Nanobody variants against the bacterial UPF0250 protein SCD_n00105

The target is the bacterial UPF0250 protein SCD_n00105.

Target sequence: MEERTTLLEFPCDFPIKIMGEAREGFADAMLELVLRHAPDFVAASTEMKASSSGKYVSLTCTITAVSQAQLDDLYREISSHPMVSMAL

Starting nanobody sequence: EVQLVESGGGLVQAGGSLRLSCAASGFTISFLILYWYRQAPGKQRVVVASISANGFTQYSNSVKGRFTISRDNAKNTVYLQMNSLKPEDTAVYYCARWRFEGGSYVFHWGQGTQVTVSS

The predicted pose of the binder on its target:
């Protein structure tokens, strides 16, 4: 049986990790995108790390997720963004 | 040269108001998120307010309802209107943005402007 019970109970704090090439504008673009889907997201709480090679940057944006549809829509937009290499 | 320059600080009586300005040069703020932080004597810098490129604003609980952040992209300037000031608002206030430098993101800070609220 492919269908299973979702493990997420909403609302919940959900950390979204976004990876892209280390370049100017990446963080601001991602934070604007997250704010559009989750206006209560605290932009100043964003955690940022460079990869060991310095070629990539990782943002962790923790939102209060209110539904699976919100998360699906958010991940779809993040993953399709030209600056994004990976979203987890 | 990329700069953020804060101004408008000073000495004010409790209950008074001040308006801080942050003028940016060497880059446009139009697509950036801008932040105000403050550092009280002997304390760490803490976020006060932020404003996104699309106008979403956020405030710390300690200033919510008293402070208003705004932006004027045509003047490349961000403002902090501070009303109902209290002695605990005494701090150096900094304008900041995320800046990509040397393979990582760091906060780029202005020089700061001193706000002193007397009782």

Every structure here is computed, and every binding outcome is inferred from those models rather than measured.

S52, in the nanobody's CDR2 loop, forms a hydrogen bond with E32 on a target helix. With the starting design as the reference, what does the replacement S52->G do?

Prediction: Binding is weaker, and the mutant cannot be placed on the target with confidence. Glycine has no hydroxyl to offer the carboxylate of E32, and its flexibility may also loosen the loop.

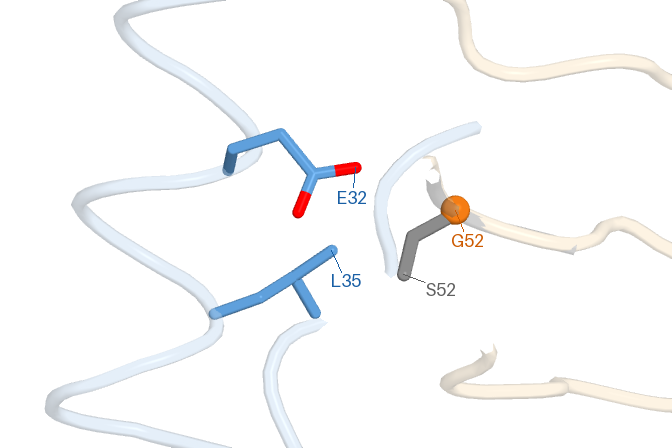
S52->G overlaid on the reference pose near target E32 and L35, with the old side chain gray, the new one orange and target residues blue. Only one of the repeated predictions is pictured each time, with dashes for its possible hydrogen bonds; the text counts only contacts that most of the models share.

W98 in CDR3 rests against M48 on a target strand. What follows from W98->M?

Prediction: The mutant binds more weakly. No reliable pose emerges, but methionine, though hydrophobic, probably cannot match the broad, rigid face that tryptophan presents to M48.

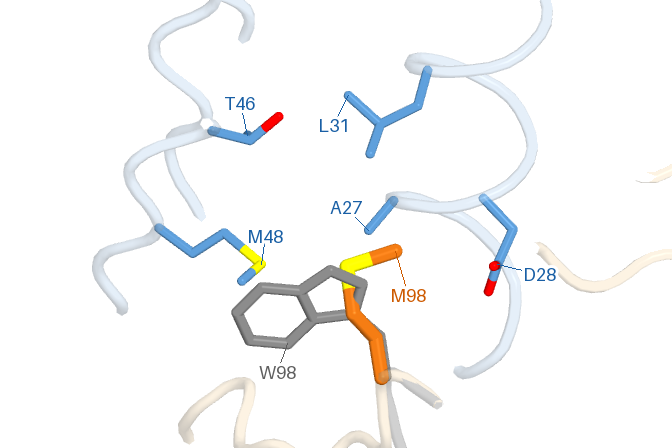
W98->M with target A27, D28, L31, T46 and M48.

Also in CDR3, F100 lies against the target loop residues A22, R23 and E24. How does F100->Q fare?

Prediction: Binding weakens, and the mutant's position on the target is uncertain. The loop's backbone and side-chain carbons may suit a nonpolar partner better than a polar amide.

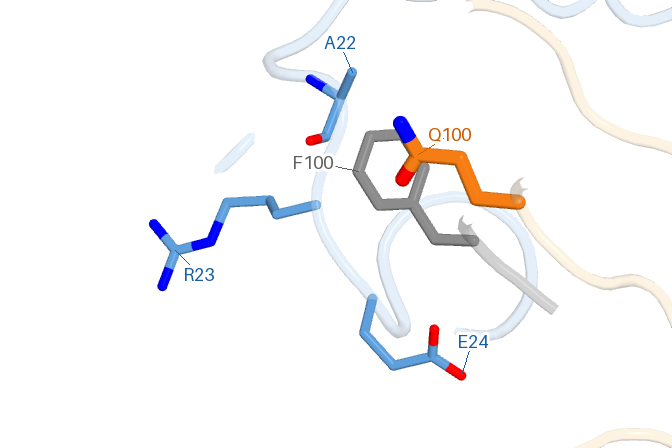
F100->Q beside target A22, R23 and E24.

The loop that the nanobody's F100 touches carries both charges, on R23 and E24. What about F100->R?

Prediction: Binding is far weaker, with no trustworthy model of the complex. Arginine could in principle pair with E24, but partly burying a charge close to R23 plausibly costs more than that pairing would return.

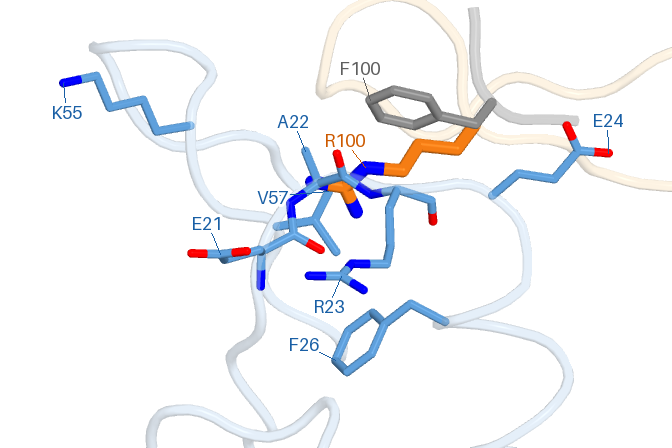
F100->R overlaid on the reference pose, with target residues including A22, R23 and E24.

Back at W98, which covers target M48, what happens with the small, branched side chain introduced by W98->V?

Prediction: This mutant binds far more weakly and has no dependable pose. Valine reaches less far than methionine, and the larger loss suggests that this position needs size as well as hydrophobicity.

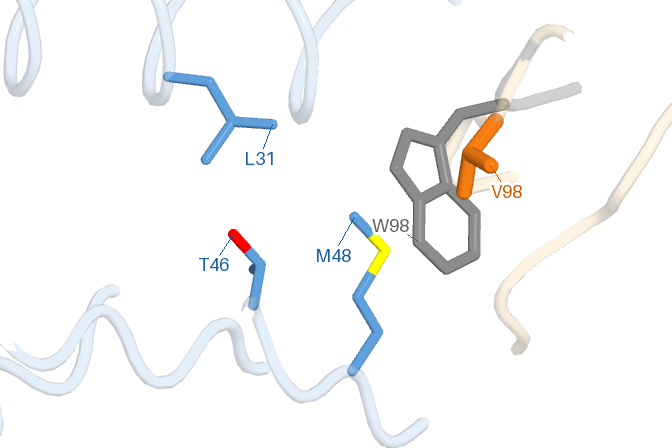
W98->V overlaid on the reference pose near target L31, T46 and M48.

Y105 in CDR3 hydrogen bonds to the target backbone at R23, G25, F26 and A27, and presses against F26, A27, M48 and V57. What does Y105->A do?

Prediction: Binding is about the same, and the reference keeps tyrosine. Alanine retains only the contact with M48, so the contacts do not explain the result. A residue that looks well connected in a model can still prove replaceable.

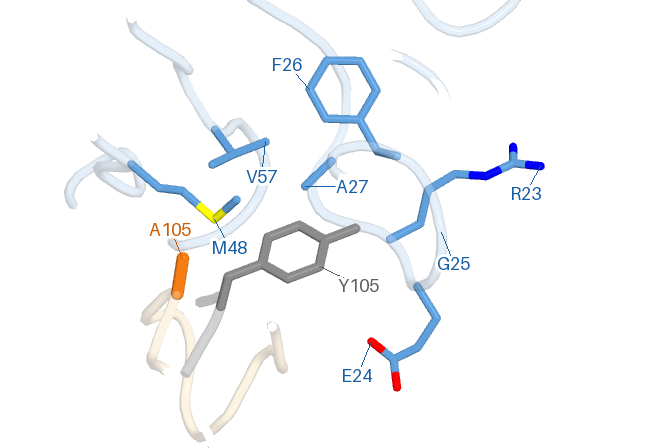
Y105->A with target R23 through A27, M48 and V57.

F31 in CDR1 only grazes D28 on the target helix. Does F31->S matter?

Prediction: Binding is stronger, and this mutant becomes the reference. Serine also just brushes D28, so no new contact accounts for the gain. A small polar residue may simply sit more comfortably near a carboxylate than a ring with little to lean on.

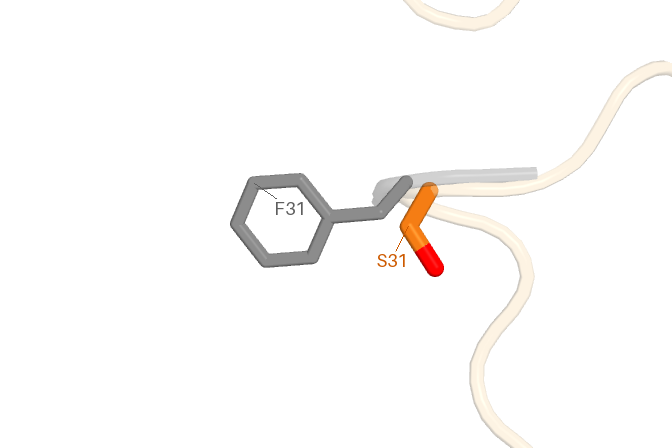
F31->S, with no target residue close enough to be drawn.

With S31 in place, the nanobody's F100 still lies along target A22, R23 and E24. What comes of F100->L?

Prediction: The mutant binds more strongly, and L100 is carried forward. Leucine touches the same residues and adds a backbone hydrogen bond with E24. Elsewhere, binder A53 loses its packing against target E32, and binder Y105 its hydrogen bond to target G25. Leucine probably preserves the nonpolar contact while fitting the loop better.

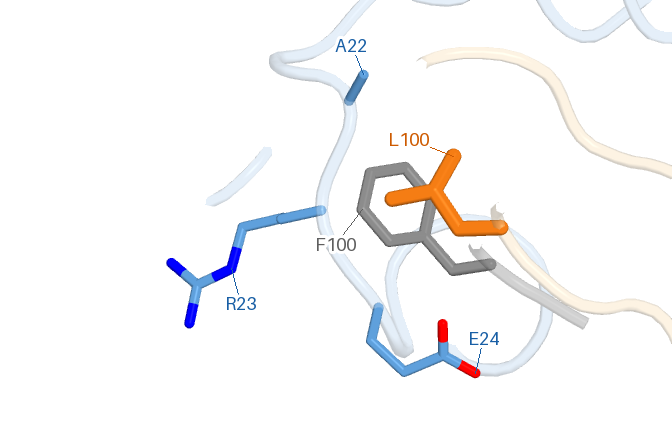
F100->L beside target A22, R23 and E24.

S104 in CDR3 makes only glancing contact with A50 on a target strand. How does S104->Y compare with the reference?

Prediction: Binding is weaker, although tyrosine now sits against A50. That contact alone does not explain the loss, but accommodating a large ring may strain CDR3.

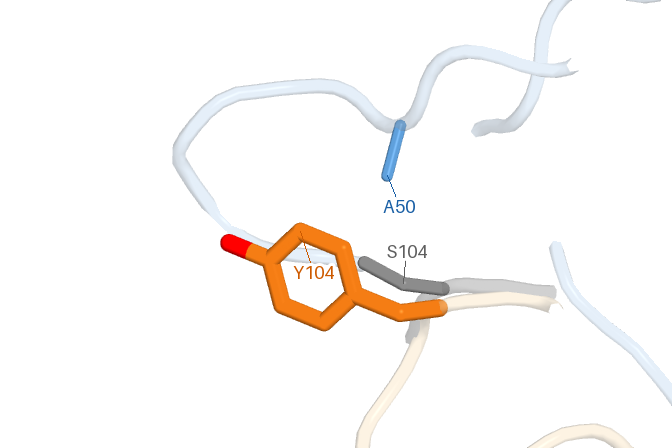
S104->Y beside target A50.

L32 in CDR1 leans on target D28. What is the effect of shortening it, L32->A?

Prediction: Much weaker binding results. Alanine hardly reaches D28, which gains a salt bridge with the nanobody's R97. Leucine's bulk likely helps seat CDR1 against the helix, and the new charge pair does not appear to compensate.

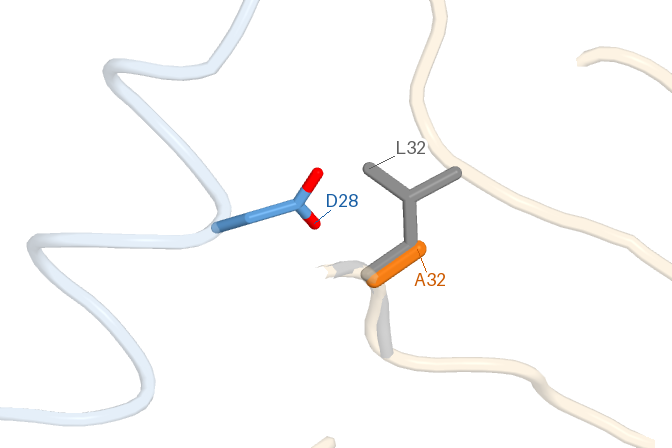
L32->A beside target D28.

Q58 in CDR2 hydrogen bonds to the target backbone at F41 and A43. What happens when Q58->N keeps the amide on a side chain one carbon shorter?

Prediction: Binding strengthens, and N58 joins S31 and L100 in the reference. Asparagine gives up those hydrogen bonds and rests against target V42. The contacts offer no clear reason for the gain, though a shorter side chain may cost less to hold in place.

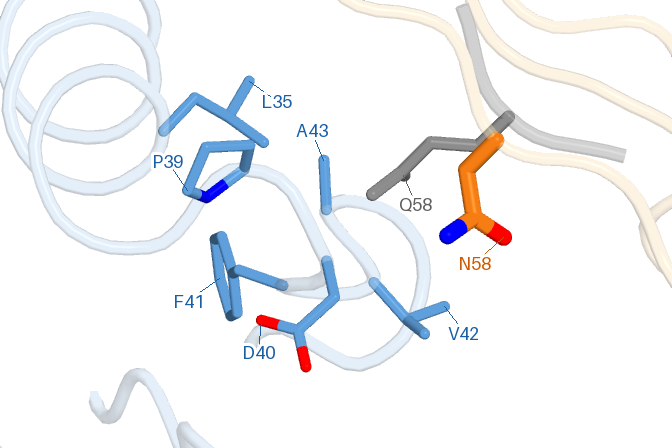
Q58->N with target L35 and P39 through A43.

G103 in CDR3 lightly brushes target A22, A50 and G54. What does adding a side chain through G103->T do?

Prediction: Binding is essentially unchanged, so glycine stays. Threonine settles against G54 in a target loop, suggesting that there is room here but little to gain from that contact.

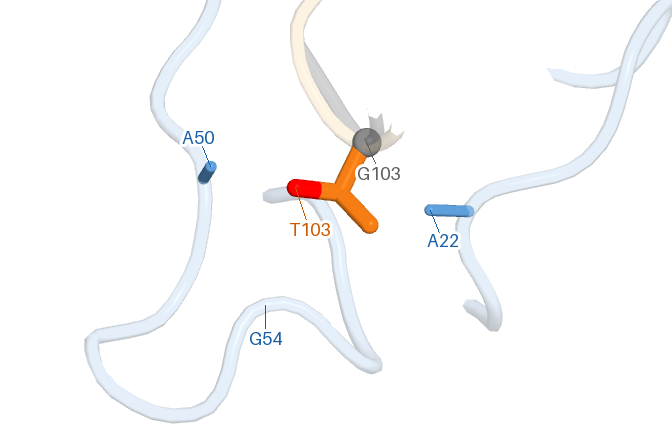
G103->T with target A22, A50 and G54.

The nanobody's S104 still scarcely meets target A50. What about S104->F, which brings a ring without tyrosine's hydroxyl?

Prediction: The mutant binds far more weakly than the reference. Phenylalanine lies against A50 just as tyrosine does. Both rings add contact yet lower predicted binding, which points to aromatic bulk as the likely problem.

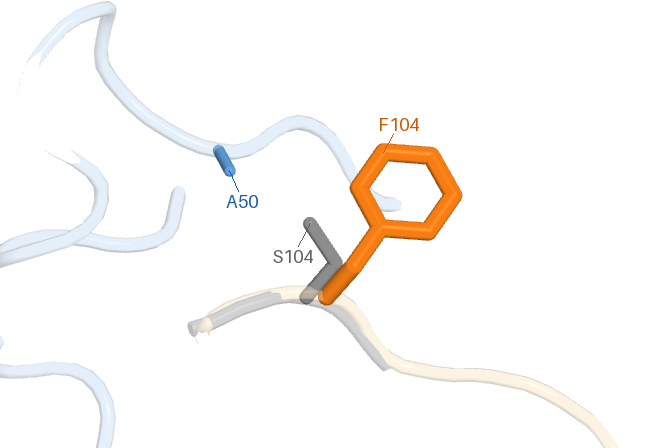
S104->F beside target A50.

The nanobody's L100 sits against target A22, R23 and E24. Now that N58 is present, what does the reversal L100->F do?

Prediction: Binding is weaker, and leucine stays. Phenylalanine touches the same residues, but the salt bridge between binder R97 and target E24 disappears. That bridge coexists with F100 in the starting design, so its loss is at most part of the reason, and leucine's shape seems the better fit in both backgrounds.

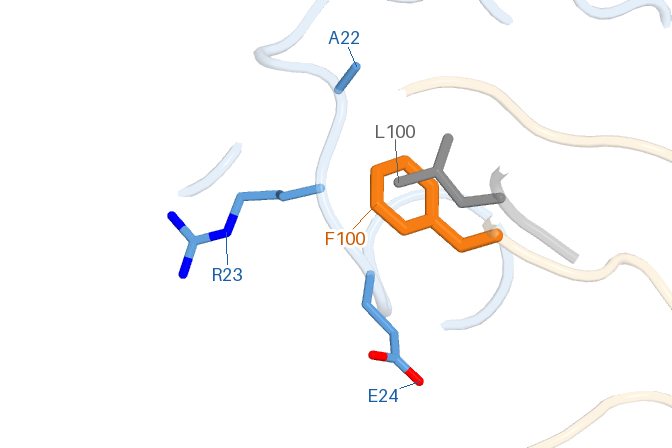
L100->F beside target A22, R23 and E24.

F56 in CDR2 covers L35 and R36 on the target helix and P39 in the following loop. How does F56->I fare?

Prediction: Stronger binding makes this mutant the reference. Isoleucine keeps L35 and P39 but lets go of R36. Binder N58 trades its contact with target V42 for a hydrogen bond to the P39 backbone, while binder L100 stops packing against target E24. The more compact hydrophobic side chain may let CDR2 settle better against the target.

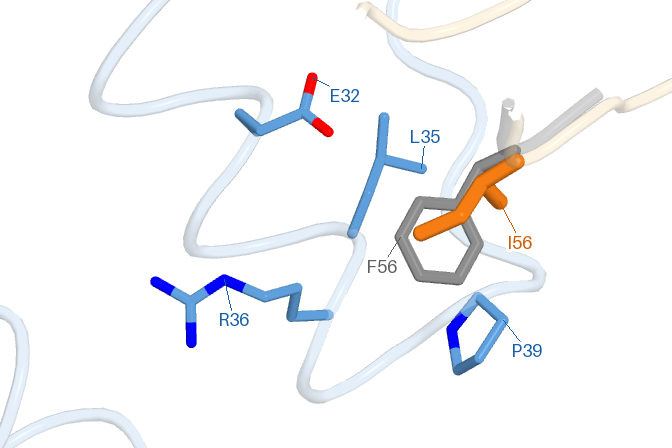
F56->I with target E32, L35, R36 and P39.

In this reference, binder S104 remains at the very edge of contact with target A50. What does an added methyl group, S104->T, do?

Prediction: Binding stays about level, and serine is kept. Threonine only skims target M48, K49 and A50. It is probably small enough to be tolerated where the aromatic rings are not.

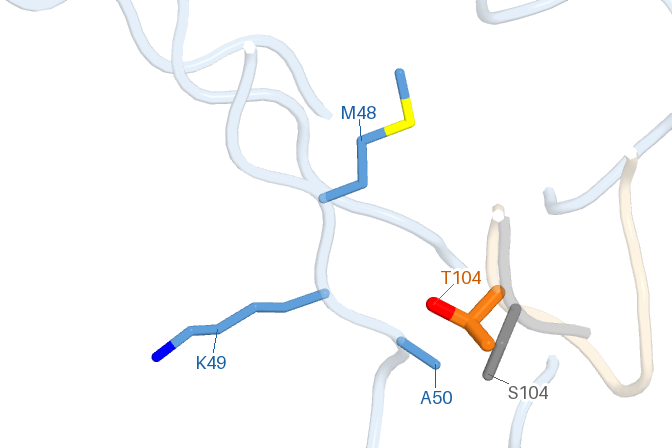
S104->T with target M48, K49 and A50.

The best design of the series carries F31->S, F56->I, Q58->N and F100->L. Its predicted binding is far stronger than that of the start, and its interface is modelled with confidence.

Final nanobody sequence: EVQLVESGGGLVQAGGSLRLSCAASGFTISSLILYWYRQAPGKQRVVVASISANGITNYSNSVKGRFTISRDNAKNTVYLQMNSLKPEDTAVYYCARWRLEGGSYVFHWGQGTQVTVSS

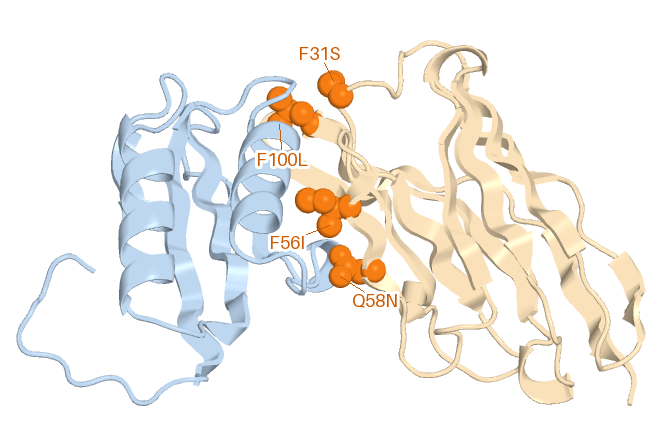
The whole final complex, with the target pale blue, the nanobody pale orange and the side chains that differ from the start as orange spheres.

What, then, does this target want from a binder? Along the target helix, the predictions favor leucine over alanine at binder position 32, against D28, and a hydrogen-bonding serine at 52, facing E32. They prefer a compact hydrophobe at 56, over target L35 and P39, and the shorter amide of asparagine at 58. In the final model, binder I33, A53 and N54 also hydrogen bond to this helix, and binder Y35 and V47 meet target A44, but no mutant tests these positions.

In CDR3, the predictions favor the large ring of W98 against target M48 and a nonpolar side chain at 100, with leucine the best of those tried, against target A22 and R23. Nearby, binder R97 pairs with target E24. Binder Y105 makes extensive contact, yet alanine there does about as well.

At the margins, the predictions favor small residues: serine at binder position 31, glycine or threonine at 103, and serine or threonine at 104. They argue against aromatic rings at 31 and 104, polar or charged side chains at 100, and trimming L32, S52 or W98. Added contact alone is a poor guide to stronger predicted binding on this surface.